# Fitting an antibody Fv to a PqqD family protein

The starting design is an antibody Fv modelled against a PqqD family protein from Bacteroidaceae.

Target sequence: MKIKNGFTLHQIGDEHIIMHNGTGNVDFSNIISLNPTATRLWQHVEGTDFNTDTLTDFLTENYEVDAKTAKRDAEQLIKNWLEAGIIE

Starting design: VH: QVQLVQSGAEVKKPGASVKVSCKASGYNFLISAINWMRQAPGQGLEWMGWIFHPIEKATYADKFQGRVTFTLDTSISTAYMELSRLRSDDTAVYYCARLNRRWQAFDYWGQGTLVTVSS VL: DVVMTQSPLSLPVTLGQPASISCRSSQSLLSDNGKNLLHWYLQKPGQSPQLLIYLASKRESGVPDRFSGSGSGTDFTLKISRVEAEDVGVYYCMQSLQTRATFGQGTKLEIK

Backbone model:
């Protein structure tokens, strides 16, 4: 999987959001807010090919979380990003 | 508590301009789009466009292109709609509304601002 | 622009009886993620519009369950199972495809 071309992380005040950086048609359904953990995961995989294990390993290496929980959270995050249309 | 509070009623002559304010509170105004609608007396709702701070972009319905300008003052969480070269058929109640991005629906509306254009 | 057509435009109803309002769009409102971008608003006399139903069938918080929305693609319906005096007002459907909203003409519901 990879982040679709043109989707980038933006800091607006205290919030982090993902949106397409083009000046064409805006699709508000493709604009999502990220919590601090999701922000770090995005920064980790930006510009790379990744899978569920990429995110799971990052979570277990950087947080006090077991592998089963980390995998479930990574799967949910990937599902959310697919539904928002920002990864492929 | 989300609130959108608009400026008071205005009476204008044809050819003038009007600027309606919409002050937002209770949510992060910087990352939500503000949409503008109007409603002429006894008529339906008409969408005028939106403004979205993160991309510094406003979009206008074709009917209003060239006559309307949306702006923001982010320091006071306030959106503005300015309509120029007013004519009698611009007499309407003007509304601001917050876009809920997830639903793409207007979940909170201002109280409306009556603008009367008469000679 | 997407054209939204409501019927009827005037809807006199006896208290306690059902009401039904139709909304048709000139093109499908089904988005790429499988959601119908069709919403219903009620404007009570002298008030701002308020969201009733979003995404064709979801009730906004505080909306009584006598209100229901249905439909997909181009044909949508708002139903009130038993009309109450507080339901008087103008009902609007709205589409929100591609960030450009369009409203139906409105349906004025009155108690006869």
């Amino acid at each position: 999987m990879k982040i679709k071309n043109g989707f980038t992380l933006h800091q607006i005040g205290d919030e982090h959001i993902i949106m397409h950086n083009g000046t064409g048609n805006v699709d508000f359904s493709n604009i999502i807010s990220l919590n601090p953990t999701a922000t770090r995961l995005w920064q980790h995989v930006e510009g790379t090919d990744f899978n569920t294990d990429t995110l799971t390993d990052f979570l277990t290496e950087n947080y006090e979380v077991d592998a089963k929980t980390a995998k479930r959270d990574a799967e949910q995050l990937i599902k959310n990003w697919l539904e928002a249309g920002i990864i492929e | 508590q989300v609130q959108l509070v608009q400026s008071g009623a205005e009476v204008k002559k044809p050819g003038a301009s009007v600027k309606v304010s919409c002050k937002a509170s209770g949510y992060n105004f910087l990352i939500s789009a503000i949409n503008w609608m109007r409603q002429a007396p006894g008529q339906g709702l008409e969408w005028m466009g939106w403004i979205f701070h993160p991309i510094e972009k406003a979009t206008y319905a074709d009917k209003f292109q060239g006559r309307v300008t949306f702006t923001l003052d982010t320091s006071i969480s306030t959106a503005y709609m300015e309509l120029s070269r007013l004519r009698s058929d611009d007499t309407a109640v003007y509304y601001c509304a917050r876009l809920n991005r997830r639903w793409q629906a207007f979940d909170y509306w201002g109280q409306g601002t009556l603008v009367t254009v008469s000679s | 622009d997407v054209v939204m057509t409501q019927s009827p435009l005037s809807l006199p109803v006896t208290l306690g009886q059902p009401a039904s309002i139709s909304c048709r769009s000139s093109q499908s409102l089904l988005s790429d993620n499988g959601k119908n971008l069709l919403h219903w608003y009620l404007q009570k006399p002298g008030q701002s519009p308020q969201l009733l139903i979003y995404l064709a069938s979801k009730r906004e918080s505080g909306v009584p369950d006598r209100f229901s929305g249905s439909g997909s693609g181009t044909d949508f319906t708002l139903k009130i199972s038993r009309v109450e005096a507080e339901d008087v007002g103008v009902y609007y459907c709205m589409q929100s495809l591609q960030t450009r909203a369009t409203f139906g003409q409105g349906t004025k519901l009155e108690i006869k």

Binder residues carry H: or L: for heavy or light chain and are numbered sequentially along each chain. Unprefixed residues are the target's.

The Fv surrounds Phe28, on a target loop, with H:Ala33, H:Trp50, H:Phe52, H:Leu99, H:Arg101 and L:Thr99. CDR-H1 and CDR-H2 also cover a hydrophobic patch of strand residues, Ile12, Ile17 and Met19. Each round mutates the working design, meaning the best so far. All structures and outcomes here are computed predictions about the interface, not measurements.

## The heavy chain around Ile12 and Met19

Problem: H:Pro54 in CDR-H2 rests on Ile12, Ile17 and Met19. Does H:p.Pro54Val reduce predicted affinity?

Solution: Yes, it does, and proline stays. The variant cannot be placed reliably, so contacts offer no explanation. Proline's rigid ring may help shape the loop.

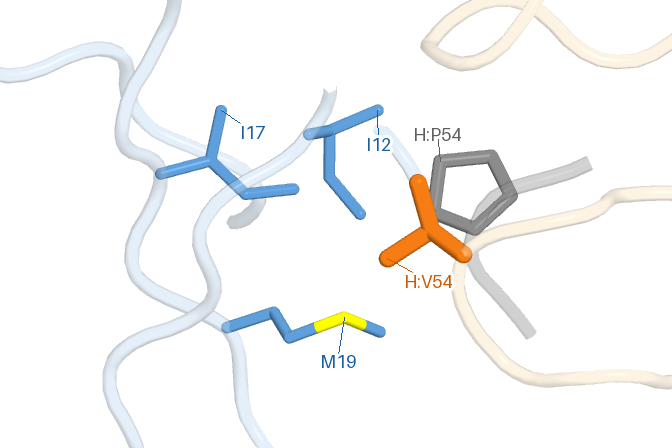
H:p.Pro54Val beside Ile12, Ile17 and Met19, with the old side chain gray, the new one orange and target residues blue. These views use one predicted model apiece and draw its polar contacts as dashes; the text follows the consensus of the predictions, so the two can differ.

Problem: H:Ile55 lies against Met19 and Val26, while H:Gln104 grazes Phe28 and Ser29. How would binding shift with H:p.Ile55Leu and H:p.Gln104Leu?

Solution: It is predicted to weaken sharply, and the pair is dropped. No dependable structure emerges, and this round cannot separate the two mutations.

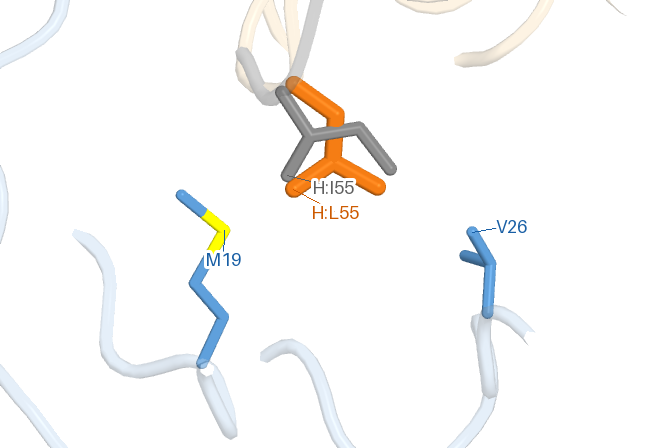
H:p.Ile55Leu beside Met19 and Val26.

Problem: H:Ile31 contacts Ile12 and Glu15, and L:Thr99 contacts Phe28. Where does a variant with H:p.Ile31Asn and L:p.Thr99Asn stand against the working design?

Solution: Far behind in predicted binding, with its placement uncertain. Polar amides may be poor replacements against nonpolar side chains, though either mutation could be responsible.

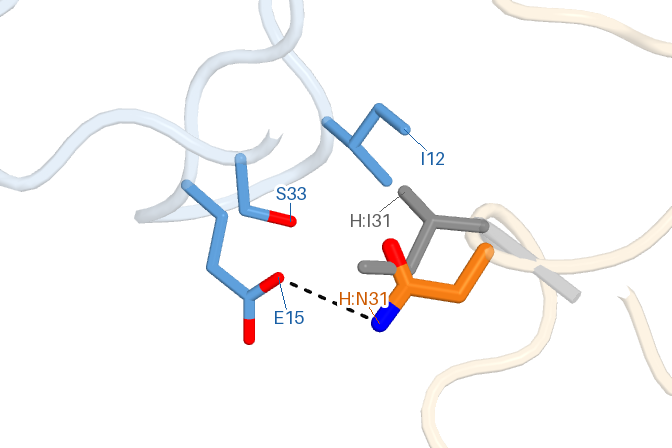
H:p.Ile31Asn beside Ile12, Glu15 and Ser33.

Problem: Would H:p.Ile31Trp, replacing the same isoleucine against Ile12 and Glu15, mature affinity?

Solution: No, predicted affinity erodes severely. The model gives no trustworthy arrangement, but hydrophobicity alone seems insufficient, and the indole may be too bulky.

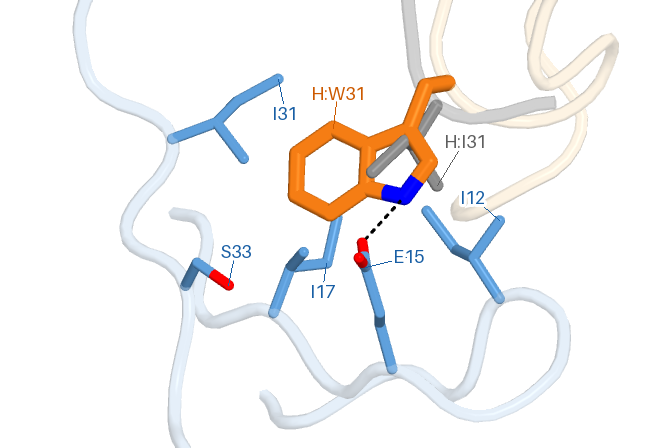
H:p.Ile31Trp beside target Ile12, Glu15, Ile17, Ile31 and Ser33.

Problem: H:p.Ile31His swaps that contact with Ile12 and Glu15 for a smaller, more polar ring than tryptophan's. Is this binder stronger or weaker than the working design?

Solution: Much weaker, by prediction, and again without a reliable structure. Three unlike replacements suggest that this site prefers a compact aliphatic side chain. The starting design remains the working design.

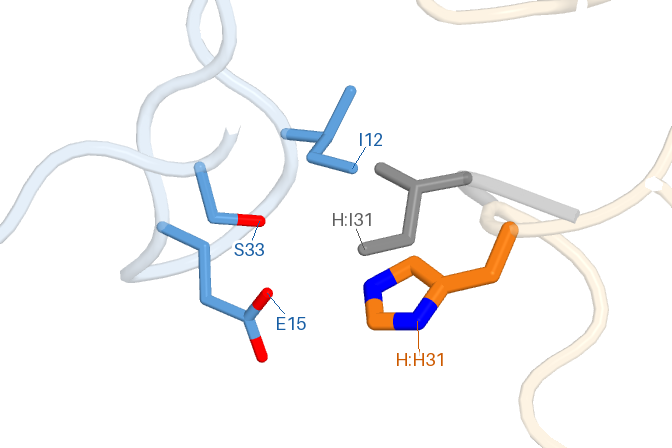
H:p.Ile31His beside Ile12, Glu15 and Ser33.

## Both chains around the Phe28 loop

Problem: L:Asn33 in CDR-L1 only brushes Glu83. Does L:p.Asn33Lys reduce affinity?

Solution: No, it raises predicted affinity and joins the working design. Lysine forms a salt bridge with Asp27, hydrogen-bonds to Ser29, and lies against Ser29, Glu83 and Ala84. Elsewhere, H:Asn28 gains a hydrogen bond to Glu15. A long, positive side chain probably suits this acidic edge, enough to offset L:Asp32 coming close to the like-charged Asp27.

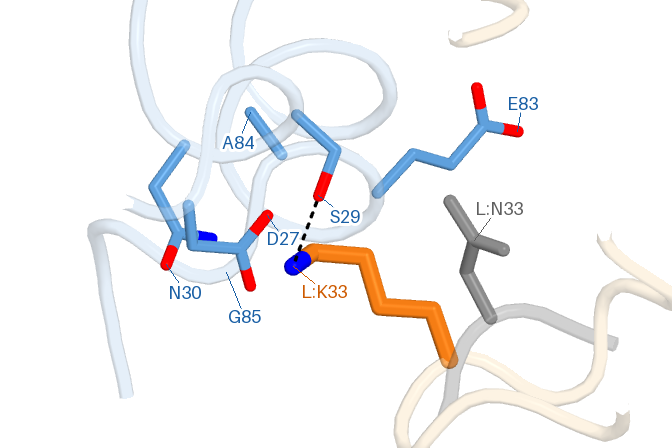
L:p.Asn33Lys beside Asp27, Ser29, Asn30, Glu83, Ala84 and Gly85.

Problem: H:Leu99 in CDR-H3 presses against Phe28. How would binding shift with H:p.Leu99Met?

Solution: It is expected to weaken, so leucine stays. Methionine also meets Phe28, leaving the loss unexplained by contacts. Its more flexible chain may cost more to hold still.

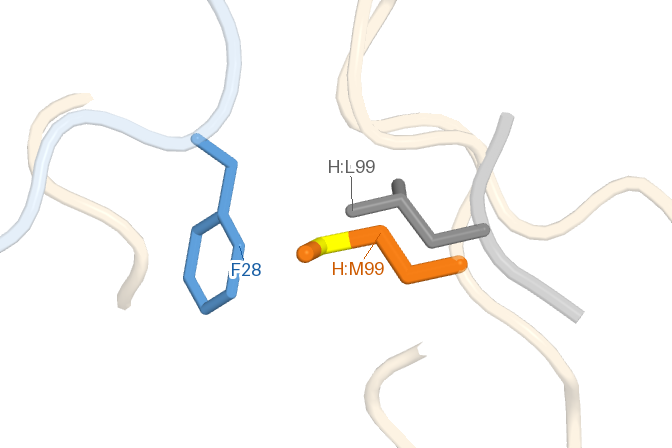
H:p.Leu99Met beside Phe28.

Problem: L:Thr99 in CDR-L3 now touches Val26 and Phe28. Where does L:p.Thr99Asp stand against the working design?

Solution: Ahead in predicted binding, and it is carried forward. Aspartate keeps both contacts, adds Asn25 and hydrogen-bonds to the Val26 backbone, although L:Lys33 loses its packing against Ser29. The carboxylate probably helps secure the loop by accepting a bond from a backbone amide.

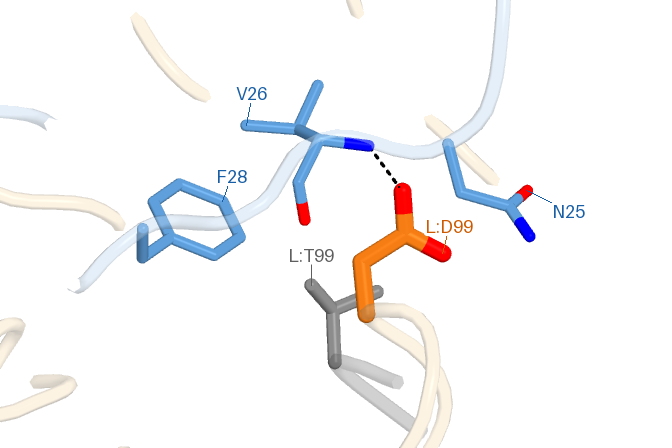
L:p.Thr99Asp beside Asn25, Val26 and Phe28.

Problem: H:Phe52 in CDR-H2 sits against target Phe28 and Ile31. Would H:p.Phe52Met mature affinity?

Solution: No, computed affinity stays about flat, and phenylalanine remains. Methionine keeps both partners, while H:Ile55 picks up Val26 and L:Gln98 picks up Asn25. A long nonpolar chain can apparently stand in for the ring.

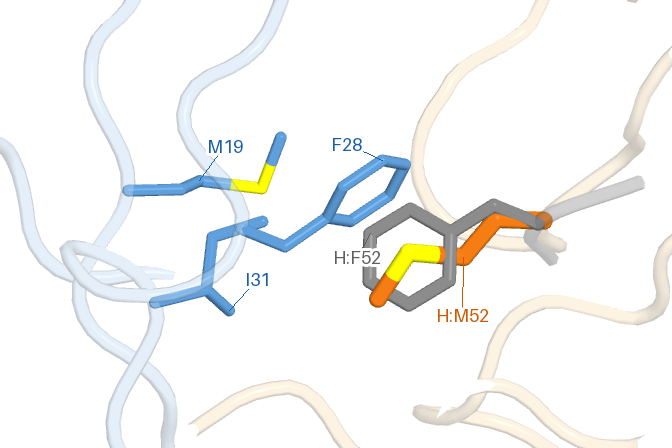
H:p.Phe52Met beside target Met19, Phe28 and Ile31.

Problem: H:Phe52 spans target Phe28 and Ile31, and L:Gln98 skims Asn25. Do H:p.Phe52Leu and L:p.Gln98Asn together make a stronger or weaker binder?

Solution: A far weaker one, in the prediction, and neither is kept. Leucine holds Phe28 but loses target Ile31, while asparagine still only skims Asn25. H:Ile31 loses Glu15, and new contacts by H:Leu30, H:Gln104 and L:Lys33 do not compensate. Leucine may lack the reach of phenylalanine or methionine, but its effect is not isolated.

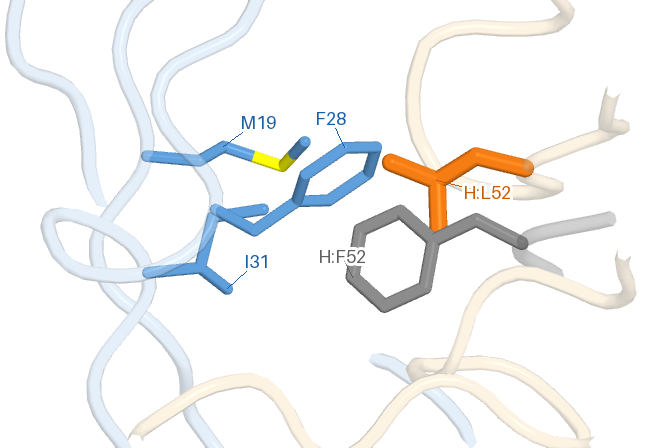
H:p.Phe52Leu beside target Met19, Phe28 and Ile31.

Problem: H:Gln104 in CDR-H3 makes glancing contact with Asp27, Phe28 and Ser29. Does H:p.Gln104Leu alone reduce affinity?

Solution: Yes, predicted affinity falls, and glutamine stays. Leucine actually sits more closely against Phe28 and Ser29, so contacts do not explain the decline. This partly polar spot may prefer an amide.

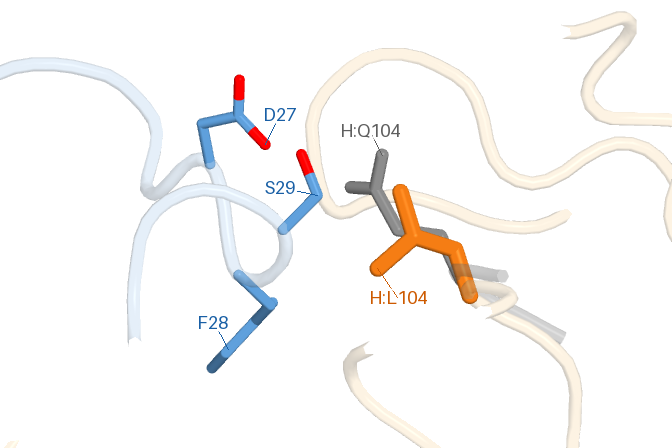
H:p.Gln104Leu beside Asp27, Phe28 and Ser29.

Problem: H:Arg101 in CDR-H3 lies along target Phe28 and Ile31. It hydrogen-bonds to Ser33 and the Ile31 backbone, and its own backbone bonds to that of Ser29. How would binding shift with H:p.Arg101Asn?

Solution: It is predicted to weaken, so arginine remains. Asparagine retains only Phe28 and the Ser29 backbone bond. Elsewhere, H:Leu30 gains Ile12 and H:Ile31 loses Glu15. The shorter side chain probably cannot reach arginine's other partners.

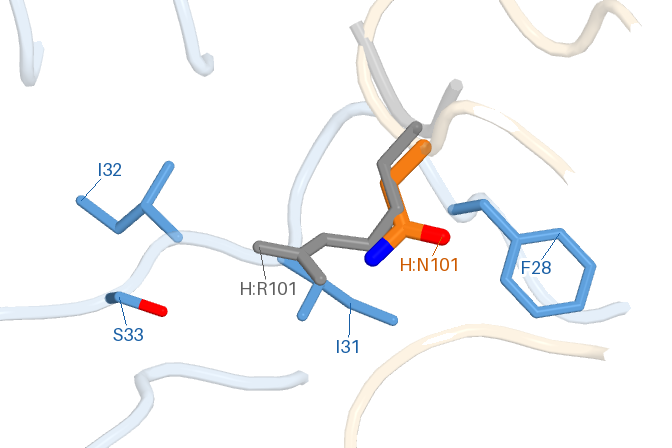
H:p.Arg101Asn beside target Phe28, Ile31, Ile32 and Ser33.

## CDR-H1 and CDR-H2, from Glu15 to Phe28

Problem: H:Asn28 hydrogen-bonds to Glu15, and H:Ile55 now contacts only Met19. Where does a variant with H:p.Asn28Pro and H:p.Ile55Leu stand against the working design?

Solution: Ahead in modelled binding, and both are adopted. Proline rests against Glu15 without the hydrogen bond, leucine reaches Met19 and Val26, and H:Leu30 regains Ile12. Proline may stiffen CDR-H1 and leucine may fit better, but neither can be credited alone. With H:p.Gln104Leu unfavorable by itself, that mutation looks the likelier liability in the earlier double-leucine variant, though the background differs.

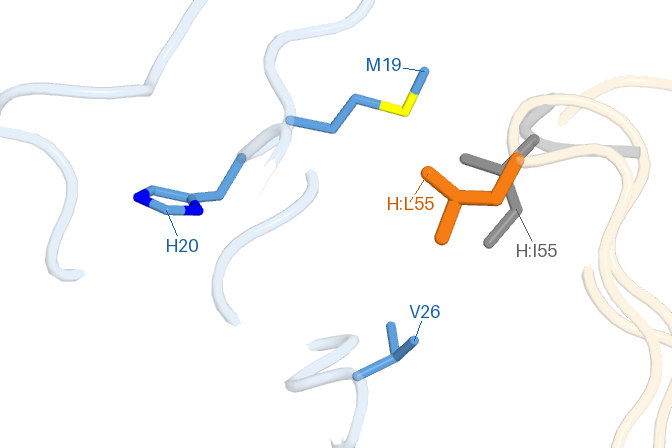
H:p.Ile55Leu beside Met19, His20 and Val26.

Problem: H:Pro54 covers Ile12, Ile17 and Met19, and H:Leu55 covers Met19 and Val26. Would H:p.Pro54Leu with H:p.Leu55Thr mature affinity?

Solution: No, computed affinity drops steeply, and both are discarded. The structure is too uncertain to show new contacts. Losing proline's constraint, putting a small polar residue on a hydrophobic patch, or both could be the cause.

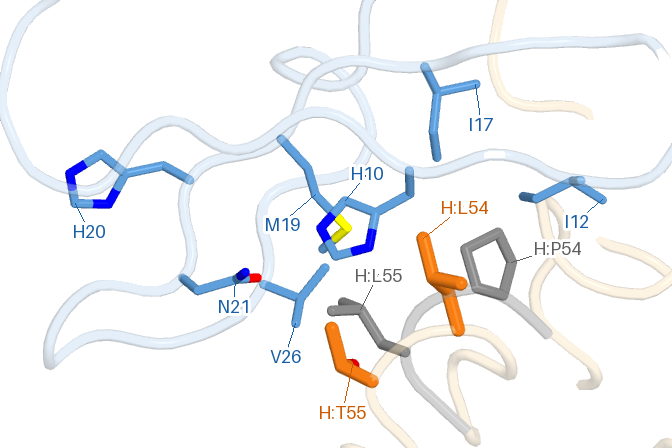
H:p.Pro54Leu and H:p.Leu55Thr beside target residues including Ile12, Ile17, Met19 and Val26.

Problem: H:Ala33 in CDR-H1 touches Phe28. Does H:p.Ala33Tyr make a stronger or weaker binder?

Solution: A much weaker one is predicted, and alanine stays. Tyrosine contacts target Phe28 and Ile31, and H:Gln104 gains Phe28. However, H:Trp50 loses Val26, H:Phe52 loses Phe28, and H:Lys57 loses its hydrogen bond to the Gly24 backbone. The large ring probably wedges CDR-H2 away from the target.

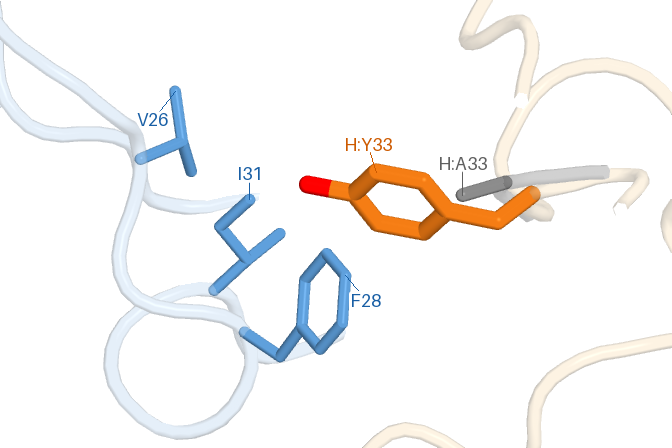
H:p.Ala33Tyr beside target Val26, Phe28 and Ile31.

## The whole interface

The best design combines L:p.Asn33Lys, L:p.Thr99Asp, H:p.Asn28Pro and H:p.Ile55Leu, and is predicted to bind far better than the start, with a confidently modelled interface.

Final design: VH: QVQLVQSGAEVKKPGASVKVSCKASGYPFLISAINWMRQAPGQGLEWMGWIFHPLEKATYADKFQGRVTFTLDTSISTAYMELSRLRSDDTAVYYCARLNRRWQAFDYWGQGTLVTVSS VL: DVVMTQSPLSLPVTLGQPASISCRSSQSLLSDKGKNLLHWYLQKPGQSPQLLIYLASKRESGVPDRFSGSGSGTDFTLKISRVEAEDVGVYYCMQSLQDRATFGQGTKLEIK

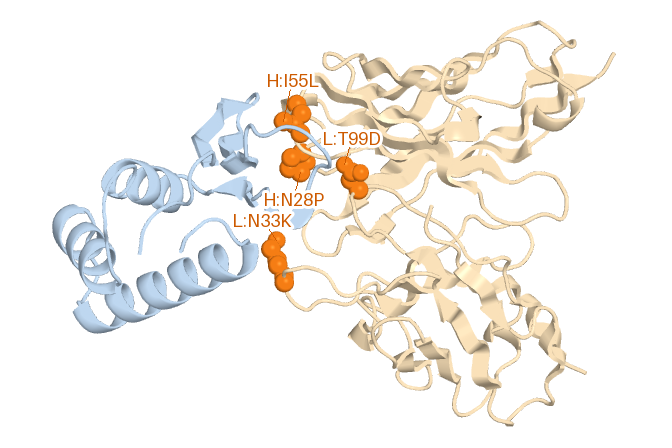
The final complex, with the target pale blue, the binder pale orange and side chains that differ from the start as orange spheres.

The predictions favor a close-fitting enclosure for Phe28: tiny H:Ala33, aromatic H:Trp50, branched H:Leu99, and H:Phe52 or a methionine that likewise reaches target Ile31. Over the hydrophobic strand patch, they favor aliphatic H:Ile31 and rigid H:Pro54, with H:Pro28 and H:Leu55 supported as a pair.

Around this core, they favor polar side chains that reach the target's backbone: H:Arg101 at Ile31, L:Asp99 at Val26, and L:Lys33 at Ser29 and Ala84. The lysine makes those bonds in the final model, where its earlier Asp27 salt bridge no longer appears.

They disfavor bulk in place of H:Ala33, aromatic or polar replacements for H:Ile31, removing H:Pro54, shortening H:Arg101, and leucine in place of H:Gln104, even when the substitute makes extra contacts.